# Side-chain swaps in a minibinder against a DUF6265 protein

The starting design is a helical minibinder of 74 residues, modelled against a DUF6265 domain-containing protein from Sphaerotilaceae.

Target sequence: MLATLLLAAGLSASPADLAFMQGSWEGRLGSLQLQERWTDAAGGLMLGVARNLKGEGAARRAVGFEFLRIEFRQDGSVVYVAQPQGRPPTEFRLTALETGSARFENPQHDHPKSIRYRLEGPDDLVAELEGTEGTQRFRFQRAPSGER

Starting binder: MEEEVVRRFIERLERYPDEFSGPIIALLERVLEEEDPERRVAAIEDAAGAILRVYGDPLAFAPVYEALERLKRR

Modelled complex:
């Protein structure tokens, strides 16, 4: 009987597999307004930024930011790189991929150990953060990017 | 209940300290100790602001951030 065990090739992905994340996204955490934007993956690099805002109207001000990127590396790995406030990076490797869903993991990190992005409708992006104390889910809506 | 979330975060900072842990713990302890409503709101805003400035990832710190927001409304 022939064994059907697949060779563990590691999880690879193409730019098209992560295209669902592209765009401008807005959400909330209490009084904090969350913005996140992702480019397309040109040349094996997908750039992202997060901006955190407080207040409304003329009183609205930025209170934090994060530099983000996803690298399609030469070794075939796909790596989510986070730099909150531009500080030294934390890396999370792609470990699961489905249509409209990608999970990145770093089991050495305190929290989170896993970040998953999942599209739940064309304009609904959910970020799921997992750690030793459970899973937290954050909902983002696609933001308009053009004129009125 | 919210106080318990704050205390768990303090314990996490004590377990994995960095150069900012001490100042952030002090701010969080002030939140837990302050009984005057106006001073408590100010302490909460100082602590939440410091967490955002130092760590910069509000999703990763959502439990303590949400607990602080709820304490502010009490």
């Amino acid at each position: 009987m022939l064994a059907t065990l697949l060779l563990a090739a590691g999880l690879s992905a193409s730019p098209a597999d992560l295209a669902f994340m592209q765009g401008s996204w807005e959400g909330r955490l209490g009084s904090l307004q969350l913005q996140e934007r992702w480019t397309d993956a040109a040349g094996g690099l997908m750039l992202g930024v997060a901006r955190n805002l407080k207040g409304e109207g003329a009183a609205r001000r930025a209170v934090g930011f994060e530099f983000l990127r996803i690298e399609f590396r030469q070794d075939g790995s796909v790596v989510y790189v986070a730099q909150p406030q531009g500080r030294p990076p934390t890396e999370f490797r792609l470990t699961a991929l489905e249509t409209g869903s990608a999970r990145f993991e770093n089991p050495q990190h305190d929290h989170p150990k896993s970040i998953r992005y999942r599209l739940e409708g064309p304009d609904d992006l959910v970020a799921e953060l997992e750690g030793t104390e459970g899973t937290q889910r954050f909902r983002f809506q696609r933001a308009p990017s053009g004129e009125r | 209940m919210e106080e318990e979330v704050v205390r768990r975060f303090i314990e996490r900072l004590e377990r994995y300290p960095d150069e900012f842990s001490g100042p952030i713990i002090a701010l969080l302890e002030r939140v837990l100790e302050e009984e005057d409503p106006e001073r408590r709101v100010a302490a909460i805003e100082d602590a939440a602001g410091a967490i955002l400035r130092v760590y910069g990832d509000p999703l990763a710190f959502a439990p303590v951030y949400e607990a602080l927001e709820r304490l502010k409304r009490r």

The binder lays its fourth helix across the target's strands. Its Pro58, Ala62 and Tyr65, with Leu52 from the third helix, cover the target's Leu29 and Leu32, while its Glu69 hydrogen-bonds to the target's Ser31. Binder Arg12 and Tyr16 reach a target loop at His111 and Asp110.

All structures and binding outcomes here are predictions, with no affinity measurements behind them. Each candidate is built on the running best and compared with it, and swaps always name binder residues.

1. Y65W enlarges the ring resting on target Leu29 and Leu32, and E69H replaces the hydrogen-bond partner of target Ser31. Predicted affinity decreases, and the model cannot place the binder confidently. Tryptophan may be too bulky, or histidine may miss Ser31; the pair does not tell us which.

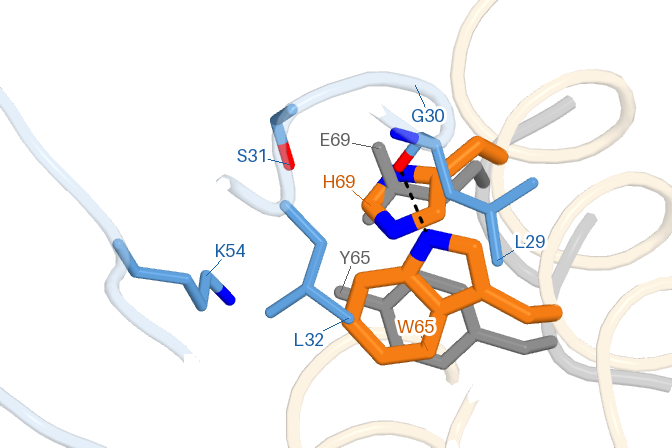
Y65W and E69H near target Leu29, Ser31 and Leu32, with old side chains gray, new ones orange and target residues blue. These views use one predicted model apiece and draw its polar contacts as dashes; the text counts only contacts that most of the models share.

2. L59R puts a long, positive side chain where leucine touches target Phe138 and Phe140. Predicted affinity increases, and this becomes the running best. Arg59 forms salt bridges with target Glu36 and Glu66, hydrogen-bonds to Tyr80 and Tyr117, and lies against Leu129 and Phe138. The site probably suits both parts of arginine: its hydrocarbon stem keeps nonpolar contact while its tip reaches acids that leucine cannot satisfy.

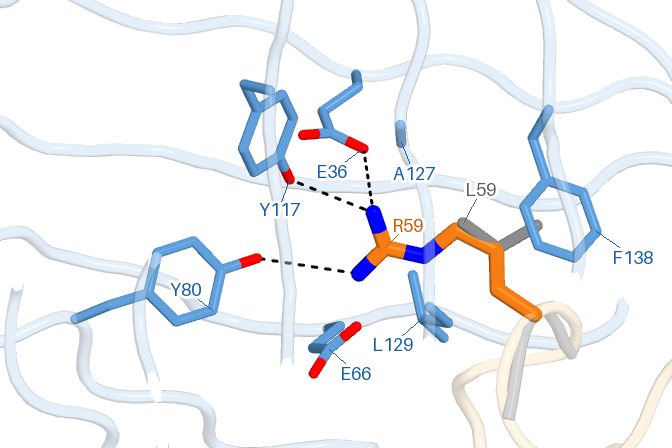
L59R among target Glu36, Glu66, Tyr80, Tyr117 and Phe138.

3. L52K changes a leucine touching target Leu32, and V54A trims a valine whose hydrogen bond to target Arg87 involves the backbone. The candidate is expected to be a much weaker binder, with no reliable placement. A charge beside Leu32 is a plausible cost, though the smaller alanine may contribute.

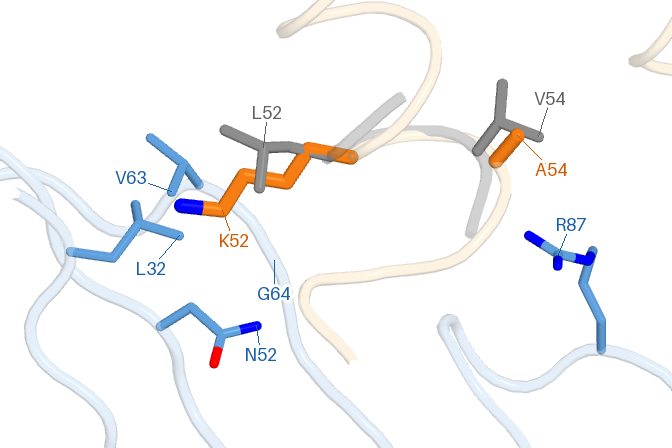
L52K and V54A overlaid on the earlier pose, near target Leu32 and Arg87.

4. E66K reverses the charge of the binder glutamate lying against target Leu29. This single swap is predicted to impair binding severely, and the docking becomes uncertain. Neither charge is a natural partner for leucine, so that contact does not explain why lysine fares so much worse.

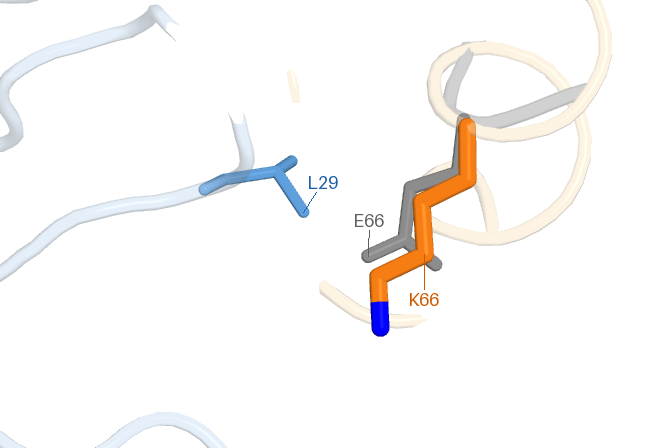
E66K overlaid on the earlier pose, beside target Leu29.

5. Y16I removes the ring touching target Asp110, while E69A removes the carboxylate that bonds to target Ser31. Predicted affinity drops sharply, and no dependable complex emerges. Alanine cannot make those side-chain hydrogen bonds, which may matter, but its effect is not separated from isoleucine's.

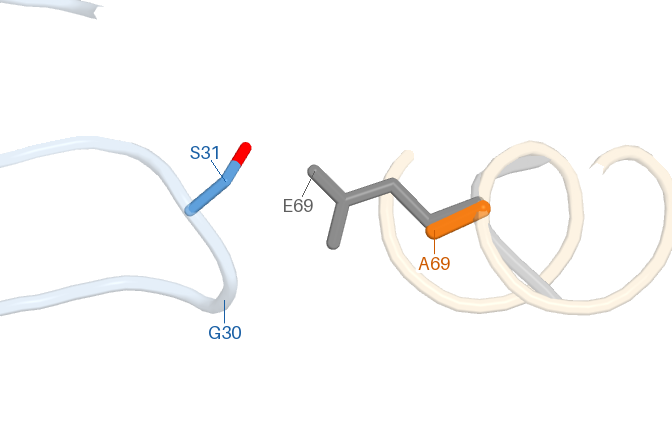
E69A overlaid on the earlier pose, near target Gly30 and Ser31.

6. R53S shortens a residue with a backbone hydrogen bond to target Gln85, and R59N replaces the arginine paired with target Glu36 and Glu66. A far weaker binder is expected, its position unresolved. Asparagine is short and neutral, so lost salt bridges are a likely part of the cost.

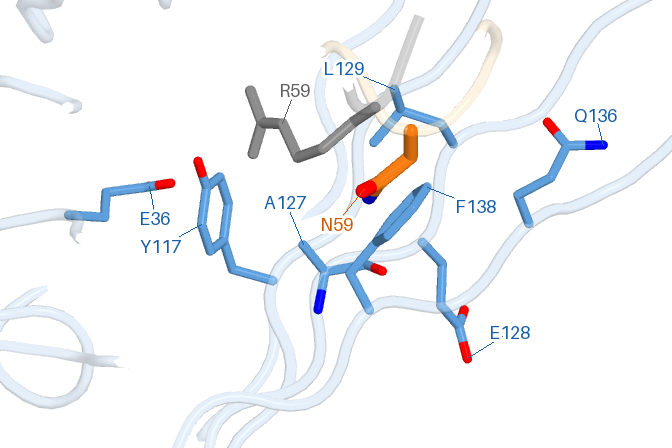
R59N overlaid on the earlier pose, near target Glu36, Tyr117 and Phe138.

7. R12N alters the contact with target His111, and Y65L takes the aromatic ring off target Leu29 and Leu32. Together they are predicted to impair binding greatly, leaving the pose in doubt. Both replacements are smaller, and either might fall short of its partners.

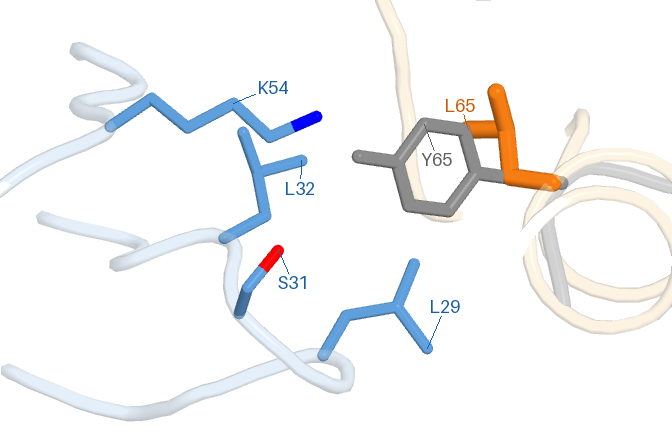
Y65L near target Leu29, Leu32 and Lys54.

8. I51L changes a residue with no consistent target contact, while Y65F removes the hydroxyl from the ring on target Leu29 and Leu32. The pair is predicted to improve binding and joins the running best. Phe65 keeps Leu32, binder Pro58 picks up Leu29, and Leu51 stays clear of the target. A wholly nonpolar ring may suit this patch, though Leu51 could help by adjusting the binder's own packing.

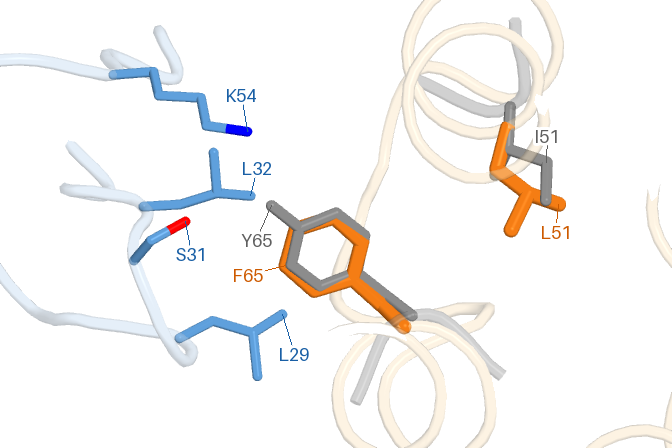
Y65F and I51L, with target Leu29, Ser31 and Leu32.

9. R12E reverses the charge next to target His111, and F65M puts a flexible chain in place of the ring on target Leu32. Predicted affinity decreases steeply, without a trustworthy pose. As in candidate 7, positions 12 and 65 change together, so a need for the ring cannot be distinguished from a need for arginine.

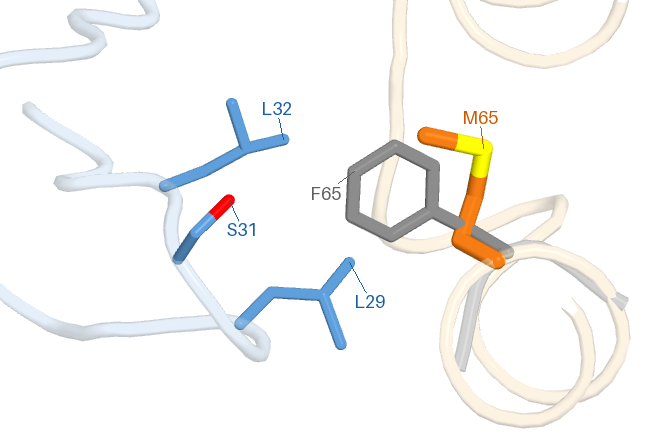
F65M overlaid on the earlier pose, near target Leu29 and Leu32.

10. L52R replaces a leucine that now touches both Leu32 and Val63 of the target. The result is expected to be a much weaker binder, and its placement is uncertain. Here one swap is responsible. Leucine probably fits these two nonpolar neighbors closely, in a way that a long, charged side chain cannot.

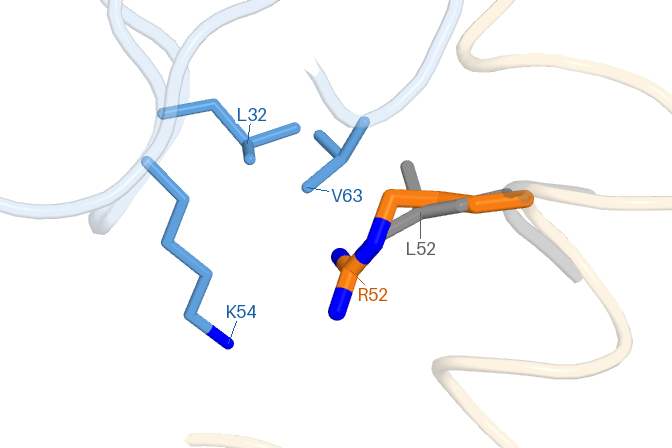
L52R overlaid on the earlier pose, near target Leu32, Lys54 and Val63.

11. R8H changes a residue grazing target Glu133, and D57R reverses the charge of a loop aspartate close to target Glu66. Predicted affinity falls a long way, and the model settles on no convincing arrangement. Relieving repulsion between two acids looks helpful on paper, but arginine may crowd the loop or compete with binder Arg59.

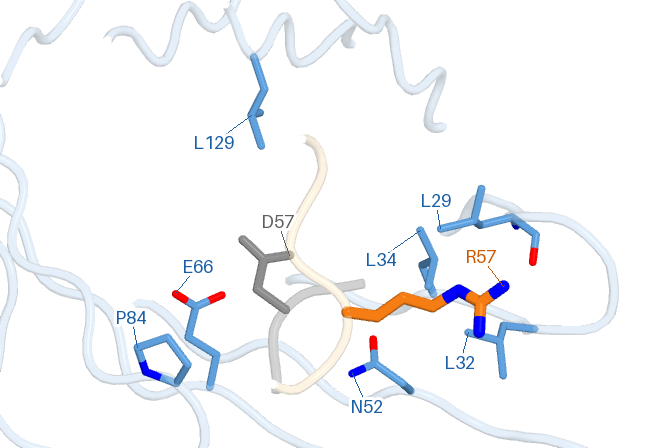
D57R overlaid on the earlier pose, near target Asn52, Glu66 and Pro84.

12. L52I shifts the branch point of the side chain on target Leu32 and Val63, while A62E puts an acid where alanine meets target Leu29 and Phe138. These swaps are predicted to impair binding badly, and the pose is unreliable. Glutamate may be too large and polar for that spot, and isoleucine may not reproduce leucine's fit.

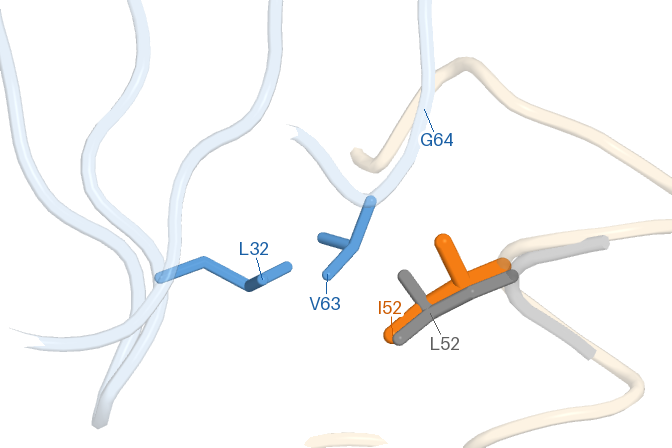
L52I beside target Leu32 and Val63.

13. R8N replaces the arginine brushing target Glu133, and D57E lengthens the acid near target Glu66 by one carbon. Predicted affinity decreases greatly as the binder shifts position. Asn8 still brushes Glu133, while Glu57 gains a salt bridge to target Lys54 and contacts with Leu32, Asn52 and Val63. Meanwhile binder Leu52 leaves Leu32, and backbone hydrogen bonds from binder Arg53 and Gly56 disappear. The new contacts apparently fail to repay those losses.

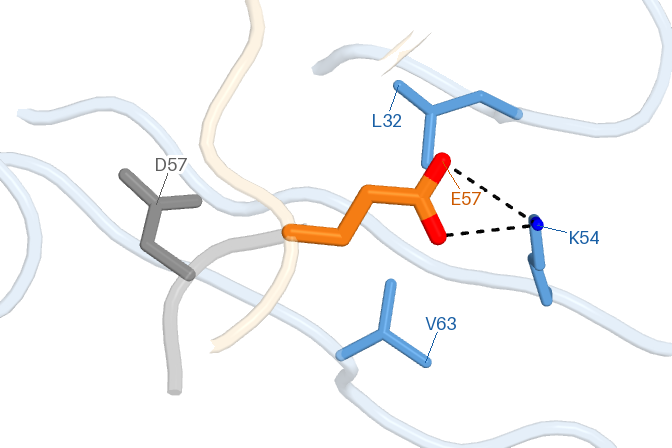
D57E near target Leu32, Lys54 and Val63, with the old binder overlaid on the new pose.

14. L52Q makes the contact with target Leu32 and Val63 polar, and G56E adds a side chain to the glycine whose backbone bonds to target Asn52. A far weaker binder is expected, with no clear docking. Glutamine probably fits the nonpolar patch poorly, and the loop may need backbone angles that glycine adopts most easily.

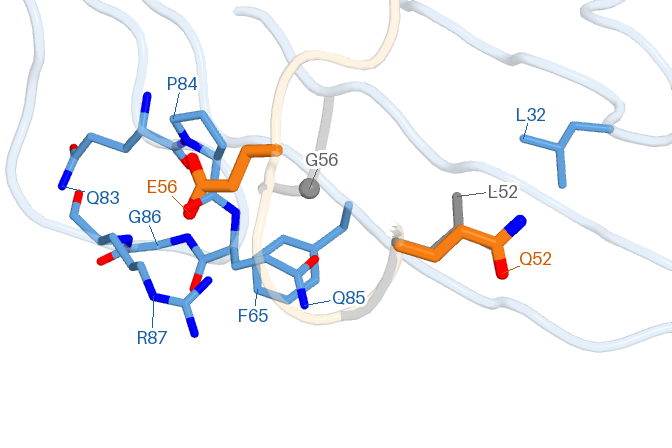
G56E and L52Q overlaid on the earlier pose, near target Leu32, Pro84 and Gln85.

15. A60T enlarges a residue that now only skims target His111, Pro112 and Leu129, and E66L removes the charge against target Leu29. Predicted affinity increases, and both swaps enter the running best. Thr60 remains marginal and Leu66 still touches Leu29. Leucine against leucine is a sensible source of the gain, although threonine's share is unknown.

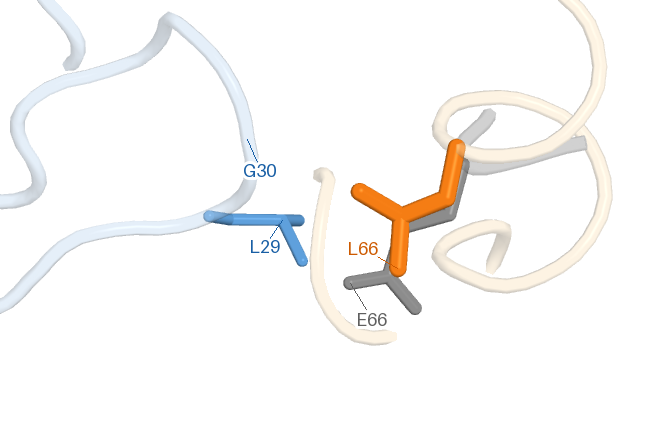
E66L beside target Leu29 and Gly30.

16. R8E reverses a charge that no longer has a steady target contact, and P63A replaces the proline resting on target Gln136. The candidate is expected to be a weaker binder. Glu8 stays away from the target and Ala63 hardly reaches Gln136, though binder Phe65 gains Leu29. Losing proline's contact or rigidity may be the cost, but the charge reversal could also count.

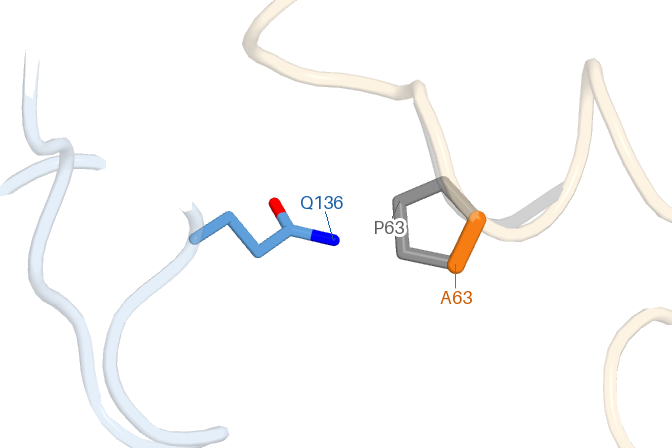
P63A beside target Gln136.

17. V6I and V41A change two residues, in the first and third helices, that lack stable target contacts. Predicted affinity is essentially unchanged, and the running best stays. Neither new residue engages the target, which probably explains the tolerance. Binder Lys72 moves away from the like charge of target Lys54, to no evident benefit.

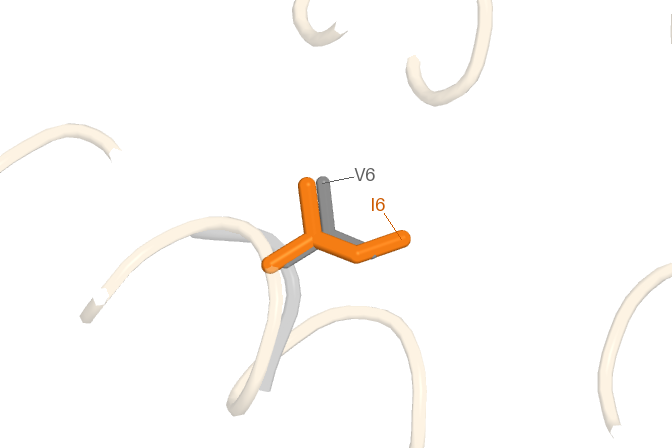
V6I, with no target residue close enough to draw.

18. R59Q removes the charge paired with target Glu36 and Glu66, and A62G removes the methyl group touching target Leu29 and Phe138. The pair is predicted to impair binding heavily. Gln59 touches target Pro112 and Leu129 and makes a backbone hydrogen bond with His111, but the salt bridges are gone. Gly62 only grazes Leu29, which binder Pro58 also loses. Both charge pairing and packing seem to suffer.

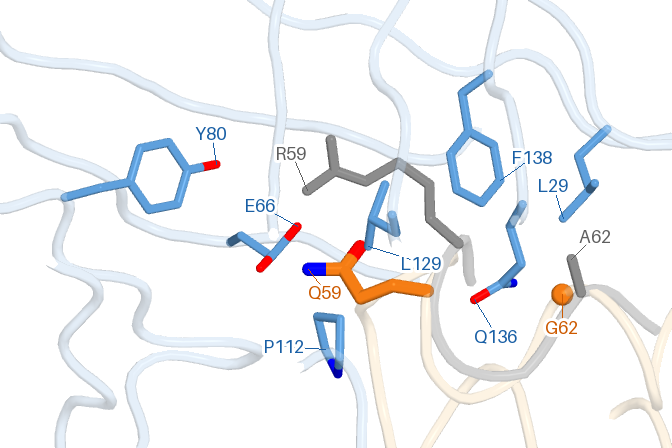
R59Q and A62G near target Leu29, Glu66, Leu129 and Phe138.

19. Y16N puts a small amide in place of the ring touching target Asp110. Predicted affinity holds about level, so the running best keeps tyrosine. Asn16 still contacts Asp110, suggesting that the ring is dispensable and pointing tentatively to E69A as the main cost in candidate 5.

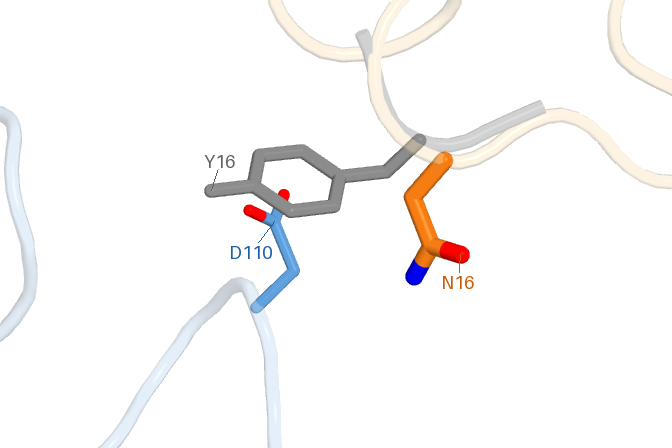
Y16N beside target Asp110.

The best design overall is candidate 15, carrying I51L, L59R, A60T, Y65F and E66L. It has a confidently modelled interface and is expected to be a much stronger binder than the start.

Final binder: MEEEVVRRFIERLERYPDEFSGPIIALLERVLEEEDPERRVAAIEDAAGALLRVYGDPRTFAPVFLALERLKRR

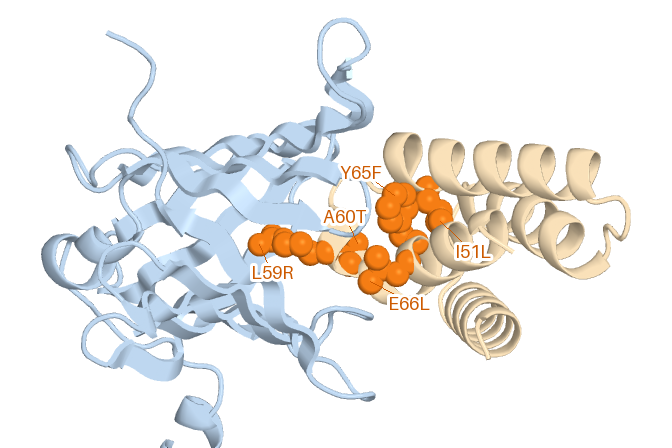
The final complex, with the target pale blue, the binder pale orange and side chains that differ from the start as orange spheres.

The predictions favor a binder that pairs one well-placed positive charge with close nonpolar packing. Arginine at binder position 59, reaching target Glu36 and Glu66, is the one gain traced to a single swap. Over target Leu29, Leu32, Val63 and Phe138, they favor binder Leu52, a small Ala62, an aromatic Phe65 and a nonpolar Leu66, though much of that evidence comes from paired swaps. With the same caution, they favor keeping Glu69 for hydrogen bonds to target Ser31, Pro63 against target Gln136, Arg12 by target His111, and the short Gly56 and Asp57 in the binder's loop.

The clearest things to avoid are arginine at binder position 52 and lysine at 66. Shorter, neutral residues at 59 and larger ones in the loop also look unfavorable, while positions 6, 16 and 41 appear to leave some freedom.